# Substitutions in a minibinder against a Fis family regulator

A phenylalanine near the end of the target's chain offers its ring to the binder, at the edge of a site that mixes nonpolar patches with charged side chains. The target is a Fis family transcriptional regulator from Burkholderiaceae, and the binder is a 72-residue helical protein. Every structure and effect described here comes from computational prediction and assessment of the interface, not from measurement.

Target sequence: MVRVAFLRDLSLEGHLALAVLRSGHGTAETMVSLLQMLYLTYFMLGTACPEADVALFREAETVLDSSISAAAQGHGWQVSTEQTVTVGLVASRYDEVLGSVPKYRYIESCDRLCRFFHSAATSPLPDSQLLRRK

Starting binder: FEEKYKQGMKRYVRRAAERSEDPEKARKYYEAIEALEKGEPLNTDGLSEEEQKNLKVYSELARRVFKRVFGR

This is the structural model for those sequences.
Amino acid sequence: MVRVAFLRDLSLEGHLALAVLRSGHGTAETMVSLLQMLYLTYFMLGTACPEADVALFREAETVLDSSISAAAQGHGWQVSTEQTVTVGLVASRYDEVLGSVPKYRYIESCDRLCRFFHSAATSPLPDSQLLRRK
Amino acid sequence: FEEKYKQGMKRYVRRAAERSEDPEKARKYYEAIEALEKGEPLNTDGLSEEEQKNLKVYSELARRVFKRVFGR
């Protein structure tokens, strides 16, 4: 069952956040939106997630984590043009996945991400670069 | 941290309200904003299950990110 208006709003949030980041006006909210997009895409793909997609998600996660760390140190939020390409590929994948999954999988993915937050783990992605150092 | 987190959540909920096509749903979002201003938990009553889950995920992720940036 497709919820066209809701899915459109989710896609808009991701793409607006990316545009804000590219413009140099990124904020903590920008990072929240982009991380939400990233992790929900991963969970919605589930066990069928191709390794190429997982590799993309790991790369994007590293970009966003580094940007958050830099901002926490007072260095600003901007990422390089090349790094925004990586995040943009995630946004495209998110759009594809949102259009293809039923409502229950979106809900299930949200639940799994929330369980991850309560687990105190650093990343839900397999072999995440974040897991190598705390 | 708490004040910045609260203002960020309000901005997110306001964007959702402004995009809502259903006036009743928009009103529920604005009621949630009022609760946040009072320091109360985000009230998602009346929203669809997908909308409630989306707000829950955003809220928890926002808390983590805002703490990293504005917390210790």

The binder's helix 3 runs across target Phe6, Val32, Gln36 and Phe117, while helix 1 presents arginines to acidic target residues. Each variant carries substitutions in the template, the best binder so far.

## Arg15→Val + Lys56→Tyr + Leu61→Arg + Val69→Ala

Arg15 forms salt bridges with target Glu13 and Glu29, and Leu61 lies against target Val32, Leu35, Gln36 and Phe117. What happens when both change, along with Lys56 and Val69, which touch target Cys114 and Trp77 respectively?

Predicted affinity is far lower, and no reliable complex emerges. A charge in the largely nonpolar surroundings of position 61 is a plausible cause, as are the lost salt bridges.

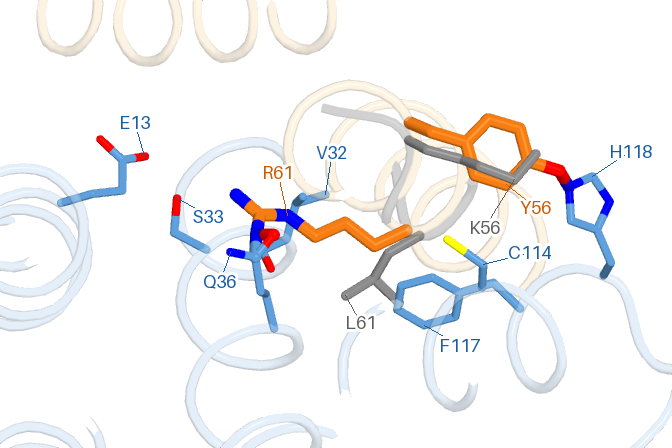
Leu61→Arg and Lys56→Tyr, with old side chains in gray, new ones in orange, and target residues including Val32, Cys114 and Phe117 in blue. Only one of the repeated predictions is pictured each time, with dashes for its possible hydrogen bonds; only those that persist from model to model count as bonds in the text.

## Lys53→Ile + Lys56→His + Tyr58→Ser + Val65→Lys

In helix 3, Lys53 pairs with target Asp111, Lys56 touches target Cys114, Tyr58 meets target Val32 and Gln36, and Val65 sits among target Ala28, Val32 and Ile68. What does replacing them do?

The variant is predicted to bind far more weakly, and its placement is uncertain. Lysine probably suits the nonpolar patch around position 65 poorly, though a salt bridge and the tyrosine ring also disappear.

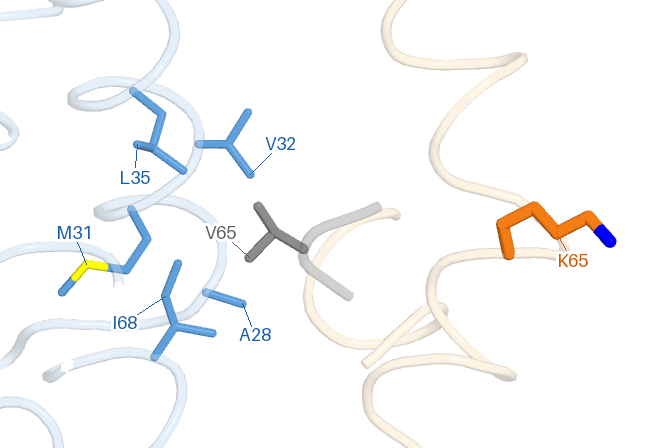
Val65→Lys laid onto the template's pose, near target Ala28, Val32 and Ile68.

## Ala32→Leu + Lys38→Arg + Asp45→Glu + Glu60→Leu

Of these residues, only Glu60 in helix 3 steadily touches the target, at Phe117. How does the set fare?

Computed binding goes up, and this variant becomes the template. Leu60 reaches target Cys114 as well as Phe117, while the others still make no steady contact. An uncharged side chain may suit this patch better, but no substitution is tested alone.

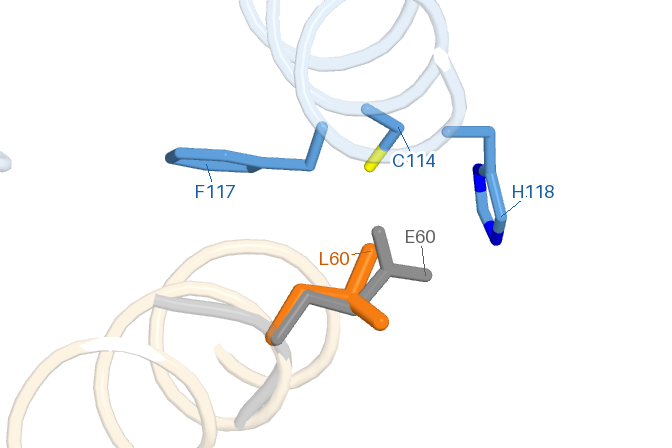
Glu60→Leu beside target Cys114, Phe117 and His118.

## Glu21→Tyr + Glu50→Ala + Val57→Phe + Leu61→Tyr

Loop residue Glu21 pairs with target Arg8, and Glu50 in helix 3 with target Arg3. What if both acids go, while aromatic rings replace Val57 and Leu61 beside target Gln36?

Predicted affinity falls sharply. Tyr21 touches target Ala5, Ala50 keeps only target Phe6 and Tyr106, and both salt bridges vanish. Phe57 trades target Cys110 for Phe117, while Tyr61 leaves target Val32 and Gln36 and reaches Tyr39. Lost charge pairing and crowding may both contribute.

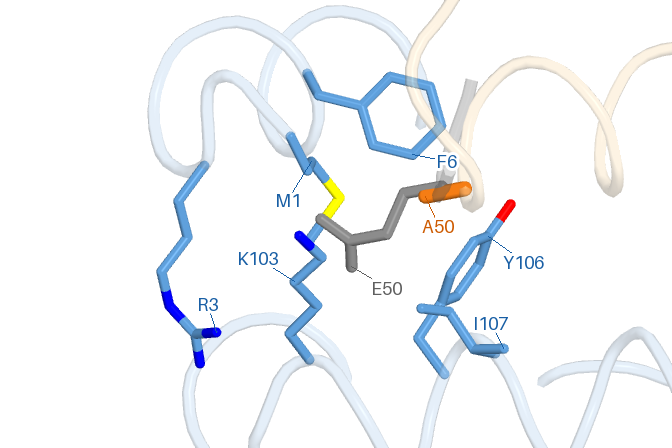
Glu50→Ala among target Arg3, Phe6, Lys103, Tyr106 and Ile107.

## Lys4→Arg + Arg63→Tyr

Neither Lys4 in helix 1 nor Arg63 in helix 3 has a lasting target contact. Does changing them matter?

Predicted affinity is about the same, so the template stays. The new side chains do not engage the target either, which probably explains the result.

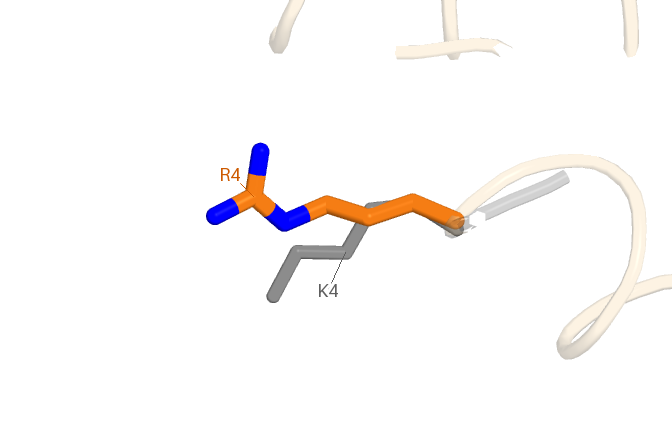
Lys4→Arg, with no target residue close enough to draw.

## Ser20→Thr + Arg27→Lys + Glu37→Asp + Leu60→Pro

Leu60 rests on target Cys114 and Phe117. What follows when it becomes proline, alongside conservative substitutions at loop and helix 2 positions without steady contacts?

Computed binding goes down. Pro60 retains target Phe117, but both it and binder Lys56 lose target Cys114; elsewhere, binder Glu49 gains a salt bridge to target Lys103. Proline lacks the backbone NH used in helical hydrogen bonds and may distort helix 3.

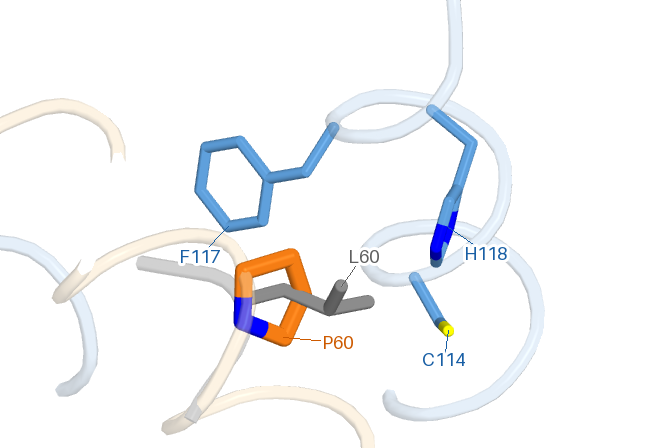
Leu60→Pro near target Cys114, Phe117 and His118.

## Arg15→Tyr + Lys25→Arg + Leu61→Phe + Phe70→Val

Arg15 pairs with target Glu13 and Glu29, Lys25 grazes target Val2, Leu61 occupies the patch around target Val32, and Phe70 covers target Ala28. What comes of exchanging them?

The set is predicted to diminish binding. Tyr15 touches target Leu16 in place of the acids, and binder Arg19 also loses target Glu13. Phe61 exchanges target Val32 for Tyr39 and Leu113, while Arg25 and Val70 have no steady partner. Weakened charge pairing along helix 1 is one likely contributor.

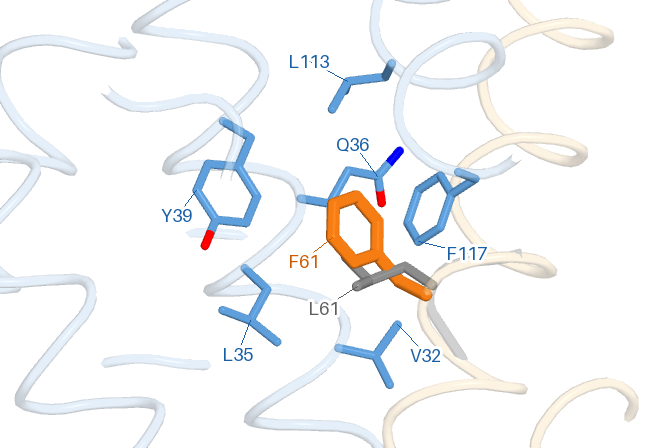
Leu61→Phe among target Val32, Leu35, Tyr39, Leu113 and Phe117.

## Glu51→Leu + Asn54→Val

Both helix 3 residues touch target Phe6, and Asn54 also hydrogen-bonds to target Gln36 and Tyr106. How do nonpolar replacements compare?

Computed binding hardly moves, and they are not kept. Both still touch target Phe6, but the hydrogen bonds are gone. Helix 1 contacts also rearrange: binder Arg11 switches from target Glu29 to Glu13, and the backbone at binder Gln7 and Gly8 bonds to target Glu29. Gains may offset losses.

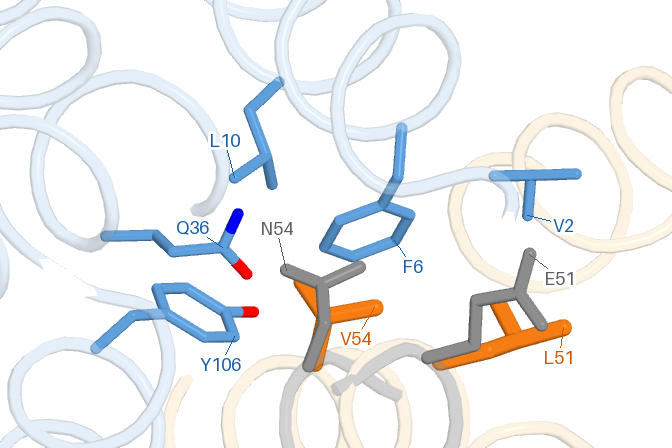
Asn54→Val and Glu51→Leu near target Phe6, Gln36 and Tyr106.

## Glu49→Arg + Leu60→Gln

Glu49 in helix 3 leans on target Ile107, and Leu60 on target Cys114 and Phe117. What if the first reverses charge and the second turns polar?

Predicted affinity is essentially unchanged, and the template is retained. Both new residues keep the same partners. Position 60 therefore seems to accept a neutral polar side chain as well as a hydrophobic one.

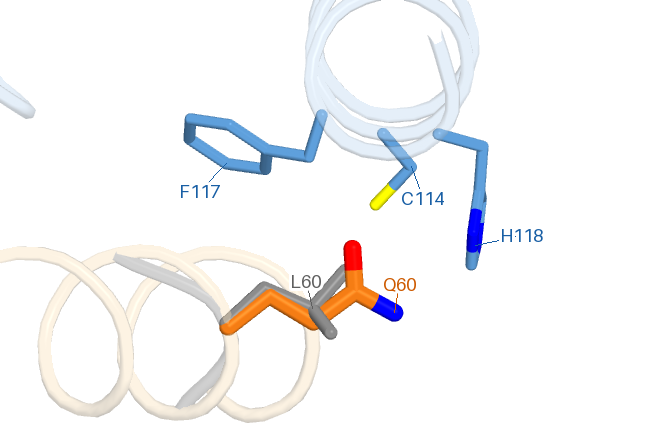
Leu60→Gln beside target Cys114, Phe117 and His118.

## Lys25→Glu + Leu61→Asp

Lys25 in helix 2 only brushes target Val2, whereas Leu61 nestles against target Val32, Leu35, Gln36 and Phe117. What do acids do here?

They are predicted to diminish binding greatly, leaving no dependable bound arrangement. Asp61 is the likelier cause, since burying a short, charged side chain against nonpolar ones is costly.

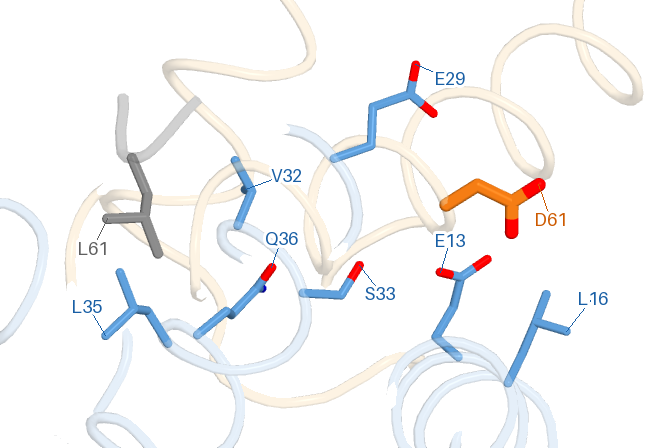
Leu61→Asp laid onto the template's pose, near target Val32, Leu35 and Gln36.

## Arg19→His + Glu50→Gln + Leu61→Asn + Arg64→Val

Arg19 and Glu50 form salt bridges with target Glu13 and Arg3 respectively, and Leu61 and Arg64 both touch target Phe117. What is the effect of replacing them together?

Computed binding drops steeply, and the new contacts cannot be assigned with confidence. The loss of charge pairs, together with a polar residue at position 61, could account for this.

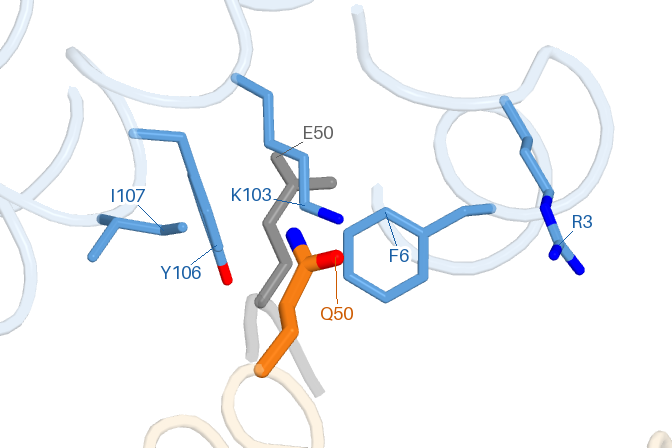
Glu50→Gln near target Arg3, Phe6 and Tyr106.

## Leu61→Met + Val65→Glu + Arg68→Phe + Phe70→Met

Leu61 and Val65 share target Val32, Phe70 touches target Ala28, and Arg68 pairs with target Asp65 while hydrogen-bonding to target Ser69. How does this stretch of helix 3 respond to substitution?

The variant is predicted to bind much more weakly, with no trustworthy placement. Glu65 would bring a charge to a nonpolar patch, and Phe68 cannot form a salt bridge. Either may matter, and the methionines cannot be judged separately.

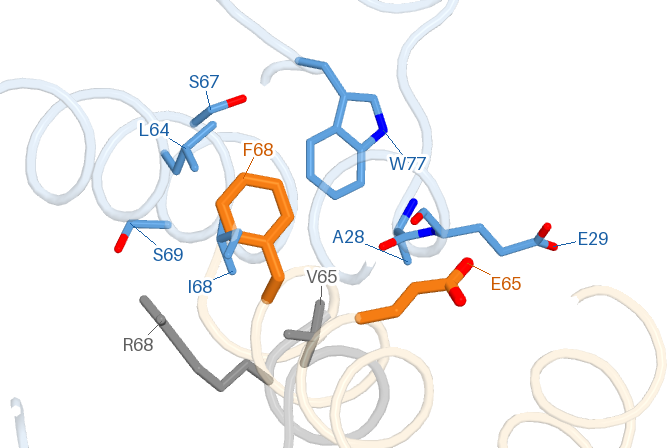
Arg68→Phe and Val65→Glu laid onto the template's pose, near target Ala28, Ile68, Ser69 and Trp77.

## Glu49→His + Arg68→Pro

At opposite ends of helix 3, Glu49 touches target Ile107 and Arg68 engages target Asp65, Ile68 and Ser69. What happens with histidine and proline in their places?

Predicted affinity is much lower, and the binder's position is unresolved. Proline is the stronger suspect, because it removes arginine's polar interactions and may disrupt the helix, while position 49 has already tolerated a charge reversal.

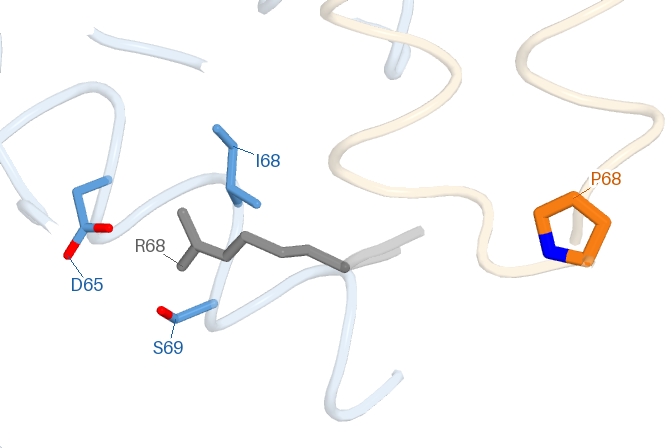
Arg68→Pro laid onto the template's pose, beside target Asp65, Ile68 and Ser69.

## Phe1→Met + Phe70→Tyr

Phe1 begins the binder and has no steady target contact, while Phe70, late in helix 3, lies on target Ala28. What does replacing these phenylalanines do?

The pair is predicted to boost binding greatly, and the variant becomes the template. Met1 makes no steady contact, and Tyr70 still lies on target Ala28. Tyrosine adds a hydroxyl to the ring, but the contacts do not explain the gain or show which substitution supplies it.

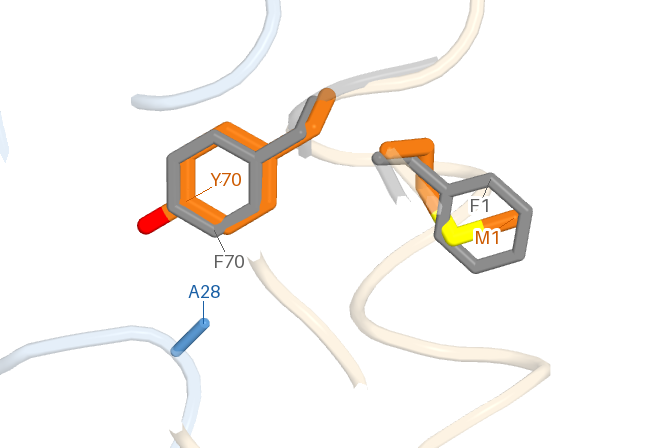
Phe70→Tyr and Phe1→Met, with target Ala28.

## Glu49→Asp + Leu61→Ile

Glu49 touches target Ile107, and Leu61 meets target Val32, Leu35, Gln36 and Phe117. How do their close chemical relatives perform?

Computed binding stays about level, and the template stands. The shorter Asp49 only skims target Lys103 and Ile107. Ile61 keeps all of leucine's partners, probably because it matches its size and nonpolar character.

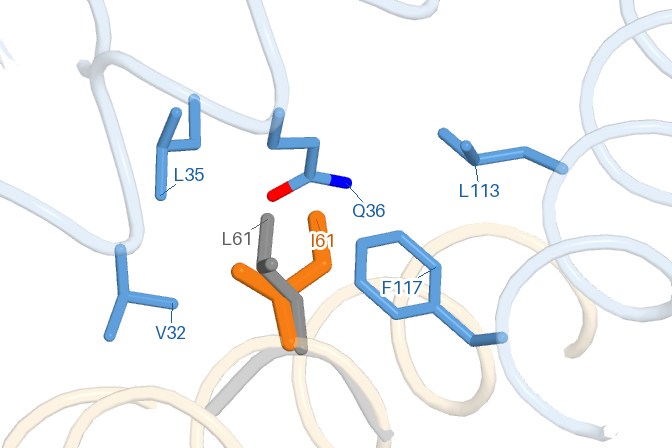
Leu61→Ile among target Val32, Leu35, Gln36 and Phe117.

## Arg15→Lys + Arg19→Tyr + Leu61→Phe + Arg68→Tyr

Arg15 and Arg19 pair with target Glu13, Arg68 pairs with target Asp65, and Leu61 sits against target Val32 and its neighbors. What results from lysine and aromatic rings at these positions?

The variant is predicted to bind far more weakly. Lys15 keeps its salt bridge, but Tyr19 touches only target Leu12. Tyr68 meets target Ile68, Ser69 and Ala72 but loses Asp65, and Phe61 again gives up target Val32 for Tyr39 and Leu113. The added ring contacts apparently do not make up for the lost salt bridges.

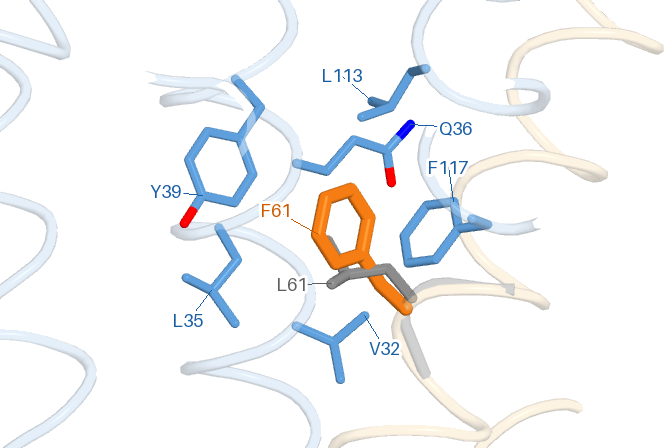
Leu61→Phe with target Val32, Leu35, Tyr39, Leu113 and Phe117.

## What this target wants from a binder

The best design overall carries Phe1→Met + Ala32→Leu + Lys38→Arg + Asp45→Glu + Glu60→Leu + Phe70→Tyr, and is predicted to bind far more tightly than the starting binder.

Final binder: MEEKYKQGMKRYVRRAAERSEDPEKARKYYELIEALERGEPLNTEGLSEEEQKNLKVYSLLARRVFKRVYGR

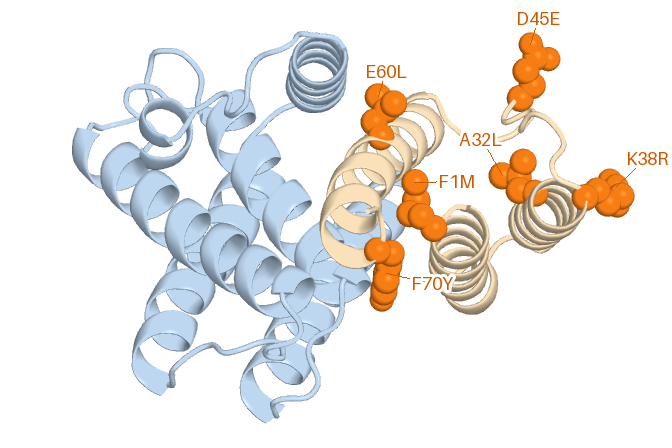
The final complex, with the target in pale blue, the binder in pale orange and side chains that differ from the start as orange spheres.

Because substitutions come in groups, preferences at single positions are inferences. The predictions favor an unbroken helix 3 with aliphatic side chains at its center: Val57, leucine or isoleucine at 61, and Val65, facing target Val32, Leu35, Ile68, Leu113 and Phe117. They also favor an uncharged leucine or glutamine at 60, reaching target Cys114 and Phe117, and Tyr70 over target Ala28 in combination with Met1.

Around this center, they favor complementary charges: binder Arg15 and Arg19 toward target Glu13, binder Glu50 toward target Arg3, and binder Arg68 toward target Asp65. Binder positions 4, 49, 51, 54 and 63 appear more forgiving. The predictions argue against charged, polar or aromatic residues at 61, a charge at 65, proline in helix 3, and giving up several salt bridges at once.